Student: What are the starting sequences?

Tutor: The target is a mitochondrial-like medium-chain acyl-CoA ligase ACSF2 from Amphiura filiformis, possibly a single domain of it: MMDQAGFLTIKGRKKANILKEGVNLIPAELESVLYKHSKVHAAMVVGLPDERVGEEICACIRVDKTASPTEDEIREFCRGKVHTLLIPKYILFLDEFPTTTTGKFSLMEVTRIAKEKFNVE

The binder is an antibody Fv: VH: EVQLVQSGAEVKKPGESLKISCKGSGYTFTNYFISWVRQMPGKGLEWMGFIDPFDSKTNYAPSFQGQVTISADKSISTAYLQWSSLKASDTAMYYCARRKDPAYDTVLDSWGQGTLVTVSS VL: DIQMTQSPSSLSASVGDRVTITCRASQSIDDDLAWYQQKPGKAPKLLIYAADSLESGVPSRFSGSGSGTDFTLTISSLQPEDFATYYCQQDGEGSLTFGQGTKVEIK

The predicted pose of the binder on its target:
């Protein structure tokens, strides 16, 4: 059995899965692949509302502004390494992520920035 | 393998300066914060502060603000802890540690072996 | 700053015993709580993060529970290599704060 099918918890983050085309997708699977890219300095994968598929994949990536990758470089790097539905439709490059008071990157604020950038909701 | 290797033990007199080091290997150094943790003889663990090696931004615990300097040289994957004028009360074991996740939490999953600093007349 | 209070400060137990250590935060930290093990002369080792998530390579006899202000580390069947000092650590507010430690000794 896919034991406990549909029960997936991202350890240490308590972040919900992204529901795309009826499939529960795990952001951490894409994040772990992204961290292997030499130009990726941090990554947060968020879901953005989408009328057709429910949620779309947005990869929010910390980059050095003088050596930023292209979106195509990131998508090509991910192909064959994650579920096809996890290939990000949206890519947001930032040189600074908003942080909480403890220095954690703020998922809520990163999601807000992504929604504004891509005019979603 | 992720490794943090610290500089060797130090024996100093009050008033002397000191800079101890922590070299990271087996991972992308600039992607992970480095914390420093003090342990006085026979006592518990005290978090001193962290540095983001990507941009050298620091954050200090209130009791250590102005008492020490945390820095990094990302070109050699090394973080530092520095005193301008040591006191006998600075006698302790000093650990560096890497935060587990660059985006989501500040839990320390990899630790250096420690540097014993002894300050005595 | 959030204060972390561990209890007991020390305990004696026999191999095979079930051991429970508690940690209380001075205000809610949700599940932003980690547990570390430290043996004499060694660096601390991460056991549990996010209150109940087991770090890779840590034996399953270790478990964590709790949320908010009250947290528990449990060793279901104490082994000889488990005699050590255990620390909780919050990472939810301001600066990181450790509890004062719990020393687990062989009876």

Numbering is sequential along each chain. Residues marked VH or VL are the antibody's, and all others are the target's. Every structure and binding effect here comes from computation, not experiment.

Student: What does the site look like?

Tutor: It includes helix residues Glu31 and Tyr35, strand residues His41, Met44 and Arg62, and loops carrying Lys14, Lys15 and Thr102 to Phe105. At the start, VH Asp52 and VH Asp55 form salt bridges with Arg62, while VL Asp32 and VL Asp91 pair with Lys104. VH Tyr104 lies against Lys15, Glu31 and Met44.

Student: What does methionine in place of VH Arg99 do?

Tutor: It is computed to be favorable and gives the new working design. The arginine, in CDR-H3, hydrogen-bonds to the backbone of Gly103, whereas methionine makes no lasting contact. The pose shifts: VH Asn31 moves from His41 to Tyr35, and VH Pro102 replaces VH Ala103 as the backbone partner of Phe105. Removing a positive charge near Lys104 may outweigh the lost bond.

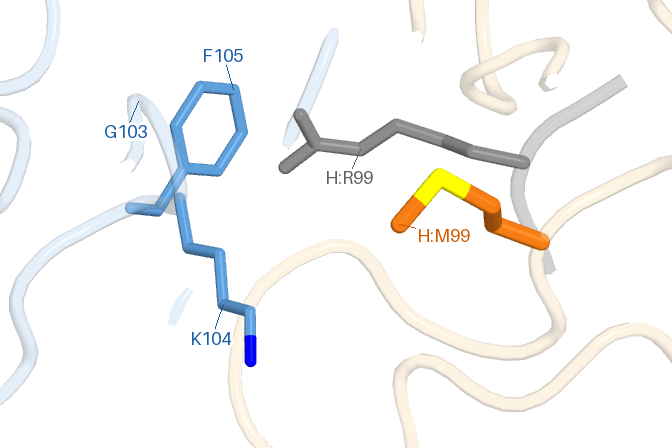
Methionine in place of VH Arg99 beside Gly103, Lys104 and Phe105, with the old side chain gray, the new one orange and the target's residues blue. Only one of the repeated predictions is pictured each time, with dashes for its possible hydrogen bonds; a bond that most other predictions lack is treated as absent in the text.

Student: And glycine in place of VH Ala103?

Tutor: That is computed to be unfavorable, so alanine stays. Its methyl group rests against Phe105, while glycine only grazes Phe105 and Met44. A new contact between VL Ala50 and Gly12 apparently does not make up for the lost nonpolar packing.

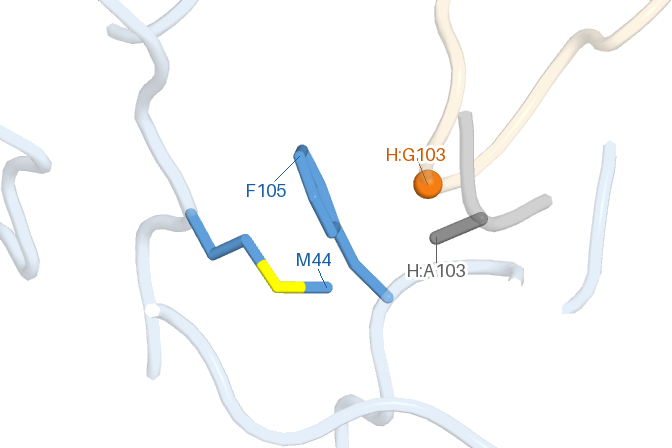
Glycine in place of VH Ala103, with Met44 and Phe105.

Student: The next round combines glycine in place of VH Asp52, aspartate in place of VL Glu93 and valine in place of VL Leu96. What happens?

Tutor: The combination is computed to be strongly unfavorable and is dropped. No reliable pose emerges, so new contacts cannot be read. Beforehand, VH Asp52 in CDR-H2 pairs with Arg62, while the two CDR-L3 residues have little or no contact. Losing the salt bridge is a plausible cause, but it is not isolated.

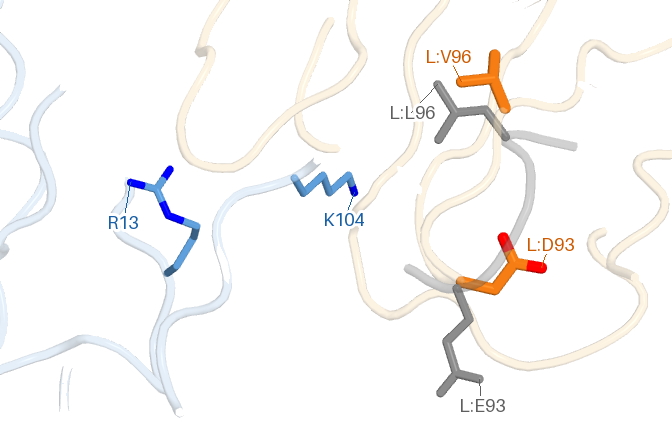
Aspartate in place of VL Glu93 and valine in place of VL Leu96, with Arg13 and Lys104.

Student: What about alanine in place of VL Leu96, alone?

Tutor: The computed effect is neutral, and leucine is retained. Neither side chain holds a contact with the target. Although the pose shifts and VH Asn31 regains its packing on His41, the interface seems not to need leucine's bulk.

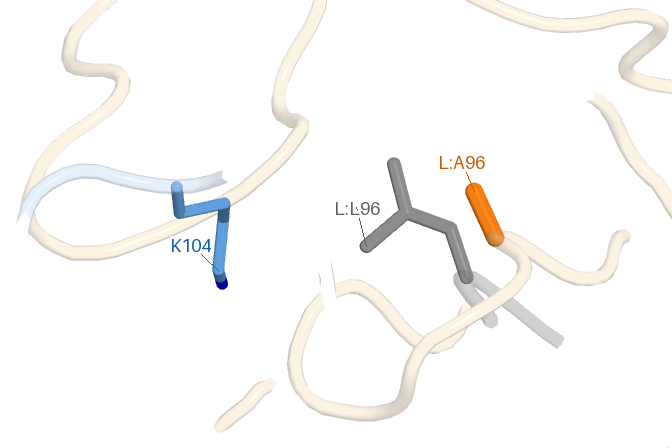
Alanine in place of VL Leu96, with Lys104.

Student: How does glutamate in place of VL Asp30 fare?

Tutor: Predicted binding is about the same, so the working design stands. The aspartate in CDR-L1 has no regular partner, and the longer glutamate just brushes Lys11. VL Asp31 gains a hydrogen bond from its backbone to Arg13, without evident benefit.

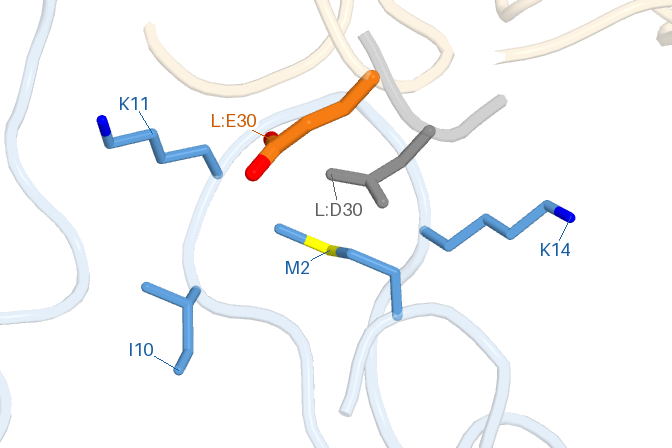
Glutamate in place of VL Asp30, with Met2, Ile10, Lys11 and Lys14.

Student: Now take glycine in place of VH Asp52, glutamate in place of VL Asp91 and proline in place of VL Gly92.

Tutor: Together they are computed to be very unfavorable, and none is kept. The complex cannot be placed with confidence. In the working design, the backbone of VL Asp91 hydrogen-bonds to Lys104, which VL Gly92 lightly touches, and proline could distort that stretch. This is also another setback involving loss of the VH Asp52 bridge to Arg62, though again with other substitutions present.

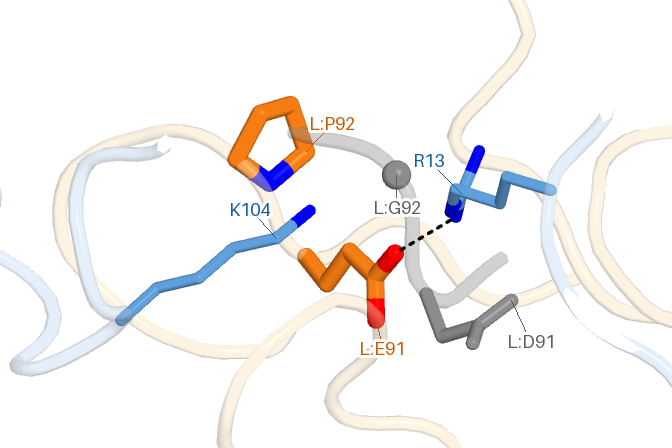
Glutamate in place of VL Asp91 and proline in place of VL Gly92, with Arg13 and Lys104.

Student: What comes of tyrosine in place of VL Asp31?

Tutor: It is computed to make little difference and is not adopted. The aspartate's salt bridge with Lys14 disappears, and tyrosine finds no stable partner. That charge pair may be worth little, as is common where water competes for both groups.

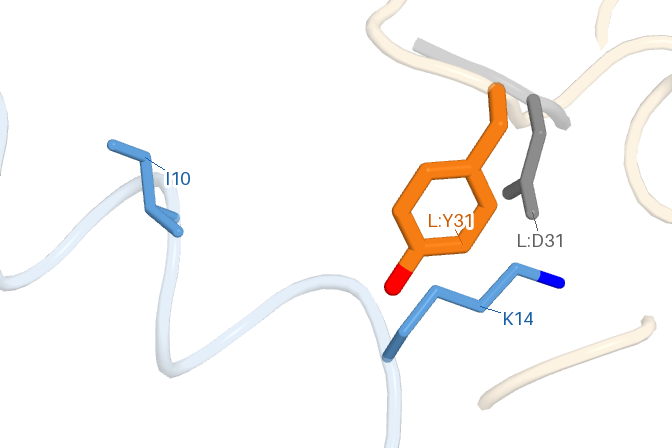
Tyrosine in place of VL Asp31, with Ile10 and Lys14.

Student: And tyrosine in place of VH Phe54?

Tutor: This substitution is computed to be favorable and joins VH Met99 in the working design. Both rings sit against His41 and Arg62 from CDR-H2. The added hydroxyl might suit these polar surroundings, but no new hydrogen bond appears, so the contacts leave the gain unexplained.

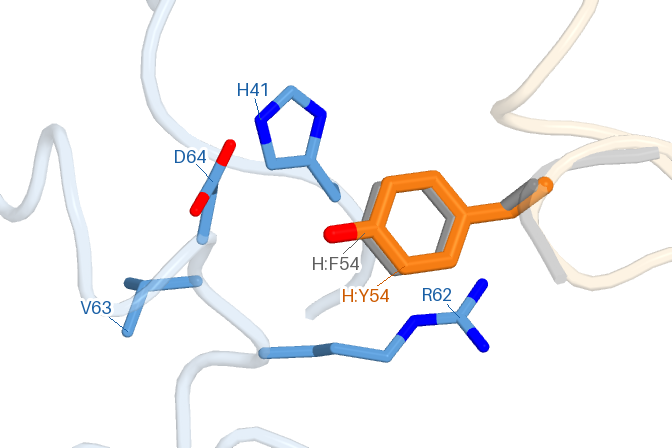
Tyrosine in place of VH Phe54, with His41, Arg62, Val63 and Asp64.

Student: What about methionine in place of VH Asn31, tryptophan in place of VH Asp101 and glycine in place of VH Ala103?

Tutor: The set is computed to be unfavorable and is discarded. In CDR-H1, methionine gives up asparagine's hydrogen bond to the Tyr35 backbone but spreads across Tyr35, Val40, His41 and Ala42. Tryptophan removes a negative charge near Glu31 and leans on Gly12 and Arg13. Glycine trades packing on Phe105 for a backbone hydrogen bond to it, while VH Pro102 loses its hold on Phe105 and VH Thr106 its bond to Lys104. The rearranged CDR-H3 may cost more than the added contacts provide.

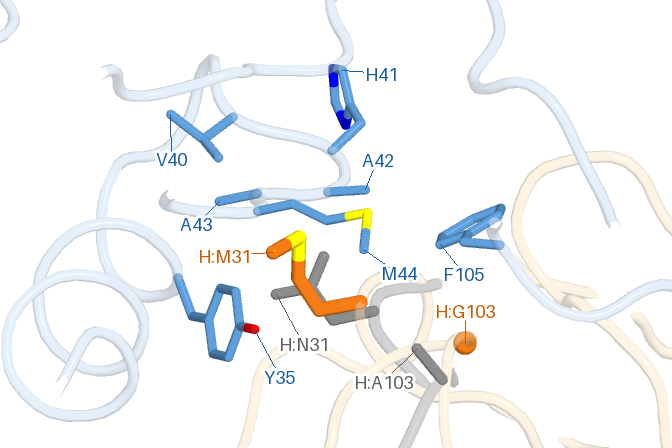
Methionine in place of VH Asn31 and glycine in place of VH Ala103, with Tyr35, Val40 to Met44 and Phe105.

Student: What does glycine in place of VH Ala103 do alone, with VH Tyr54 now present?

Tutor: Once more it is computed to be unfavorable, and alanine remains. Packing on Phe105 dwindles to a light touch, and VH Thr106 loses its hydrogen bond to Lys104, although VH Tyr104 settles against Met44. The methyl group seems useful in both backgrounds.

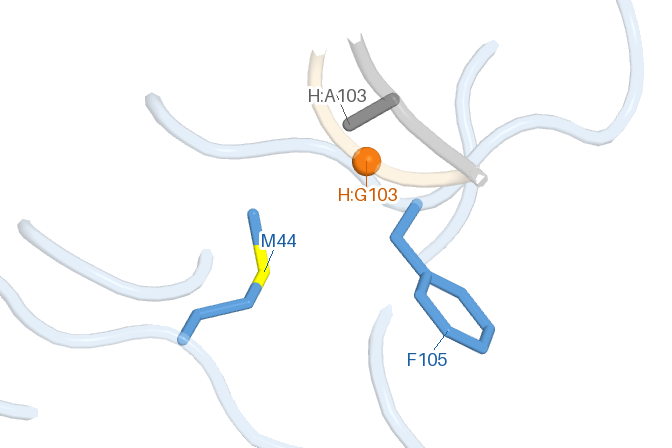
Glycine in place of VH Ala103, with Met44 and Phe105.

Student: Next come methionine in place of VH Asn31, glutamate in place of VH Met99 and glycine in place of VH Ala103. How do they fare?

Tutor: They are computed to be favorable together, and all three enter the working design. Methionine again covers Tyr35 and Val40 to Ala42. Glutamate forms a salt bridge with Lys104 where VH Met99 had no steady partner, while glycine only skims Phe105. As the pose shifts, VH Thr30 hydrogen-bonds to His41 and VH Tyr104 to Glu31, but the backbone bonds of VH Pro102 to Phe105 and VL Asp91 to Lys104 are lost.

The unfavorable set with VH Trp101 shared the methionine and glycine, which suggests that adding glutamate, omitting tryptophan, or both make the difference. Glycine may simply be carried along.

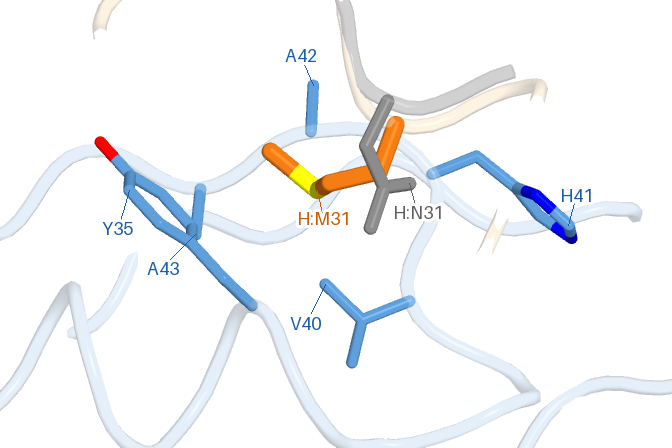
Methionine in place of VH Asn31, with Tyr35 and Val40 to Ala43.

Student: What of glutamine in place of VH Asp101, tyrosine in place of VH Pro102 and asparagine in place of VL Gly94?

Tutor: That round is computed to be markedly unfavorable, leaving the working design as it is. No trustworthy pose results. The original residues make only glancing contacts: VH Asp101 with Tyr35, VH Pro102 with Phe105, and VL Gly94 with Arg13 and Thr102. Proline and glycine often set a loop's shape, so replacing them may disturb CDR-H3 and CDR-L3, but the effects cannot be separated.

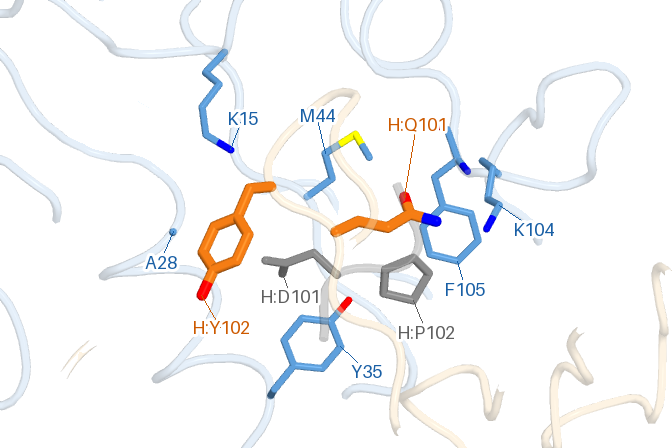
Glutamine in place of VH Asp101 and tyrosine in place of VH Pro102, with Lys15, Ala28, Tyr35, Met44, Lys104 and Phe105.

Student: And glutamine in place of VL Asp31?

Tutor: Computed binding hardly changes, and aspartate stays. Like tyrosine, glutamine gives up the Lys14 salt bridge and gains no lasting contact. Two quite different replacements now suggest that this bridge is dispensable.

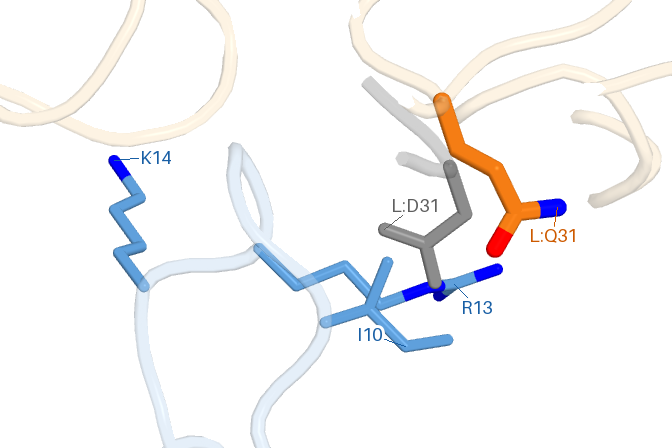
Glutamine in place of VL Asp31, with Ile10, Arg13 and Lys14.

Student: What happens with histidine in place of VH Tyr54, threonine in place of VH Asp55 and aspartate in place of VH Lys57?

Tutor: A large unfavorable effect is computed, and the set is rejected. The pose becomes too uncertain to describe. These CDR-H2 substitutions shrink the ring lying on His41 and Arg62, remove a salt bridge to Arg62, and put an acid where lysine grazed Glu96. Weaker pairing and charge repulsion could both contribute.

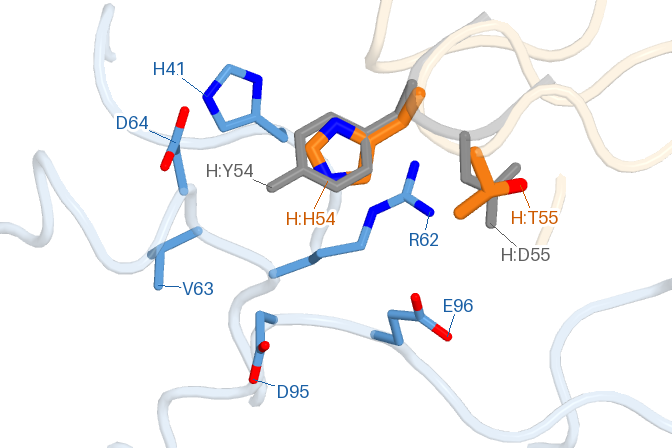
Histidine in place of VH Tyr54 and threonine in place of VH Asp55, with His41, Arg62 to Asp64, Asp95 and Glu96.

Student: How about serine in place of VL Gly92?

Tutor: It is computed to be essentially neutral and is not carried forward. Glycine's faint contact with Arg13 goes, serine adds no stable one, and VH Thr30 picks up packing on His41. The position seems to tolerate a small side chain.

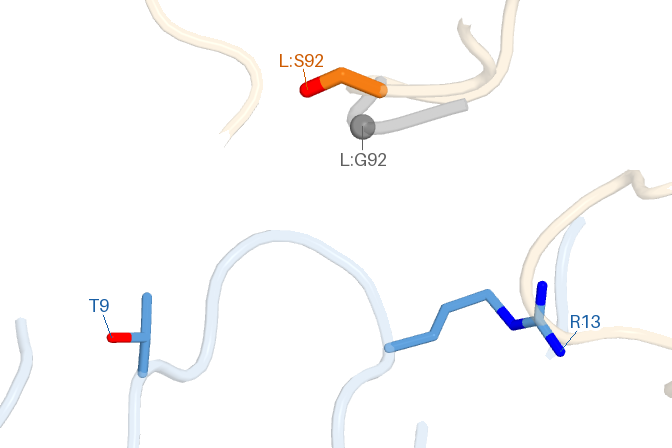
Serine in place of VL Gly92, with Thr9 and Arg13.

Student: Which design is best overall?

Tutor: The one with VH Met31, VH Tyr54, VH Glu99 and VH Gly103, and an unchanged VL. It has a confidently modelled interface and is predicted to bind far better than the start: VH: EVQLVQSGAEVKKPGESLKISCKGSGYTFTMYFISWVRQMPGKGLEWMGFIDPYDSKTNYAPSFQGQVTISADKSISTAYLQWSSLKASDTAMYYCAREKDPGYDTVLDSWGQGTLVTVSS VL: DIQMTQSPSSLSASVGDRVTITCRASQSIDDDLAWYQQKPGKAPKLLIYAADSLESGVPSRFSGSGSGTDFTLTISSLQPEDFATYYCQQDGEGSLTFGQGTKVEIK

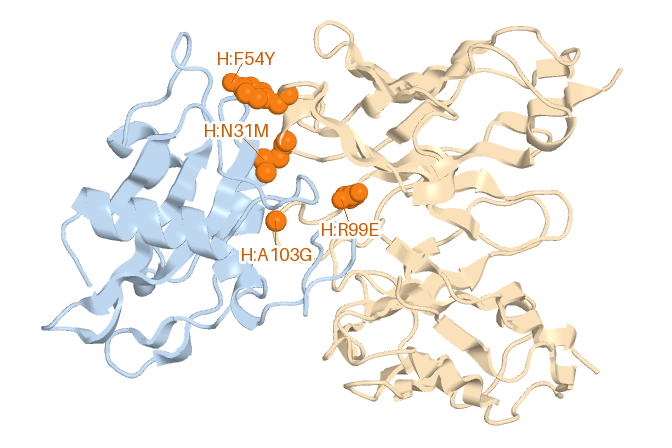
The final complex, with the target pale blue, the binder pale orange and side chains that differ from the start as orange spheres.

Student: So what does this target want from a binder?

Tutor: The predictions favor acids facing its basic residues: VH Asp52 and VH Asp55 at Arg62, and VH Glu99 at Lys104, though none was tested alone. They favor aromatic packing nearby, with tyrosine preferred to phenylalanine at VH 54 against His41 and Arg62. VH Phe33 and VH Phe50 cover Gly103 to Phe105, and VH Tyr104 packs on Arg13, Lys15 and Met44 while hydrogen-bonding to Glu31. A flexible nonpolar side chain at VH 31 fits the patch from Tyr35 to Ala42, with its separate benefit unproven.

The predictions argue against arginine at VH 99, against trimming VH Ala103 to glycine on its own, and against combined changes that remove an acid from Arg62 or replace VH Asp101 along with a loop neighbor. VL positions 30, 31, 92 and 96 tolerate the single substitutions tried, but offer no predicted gain.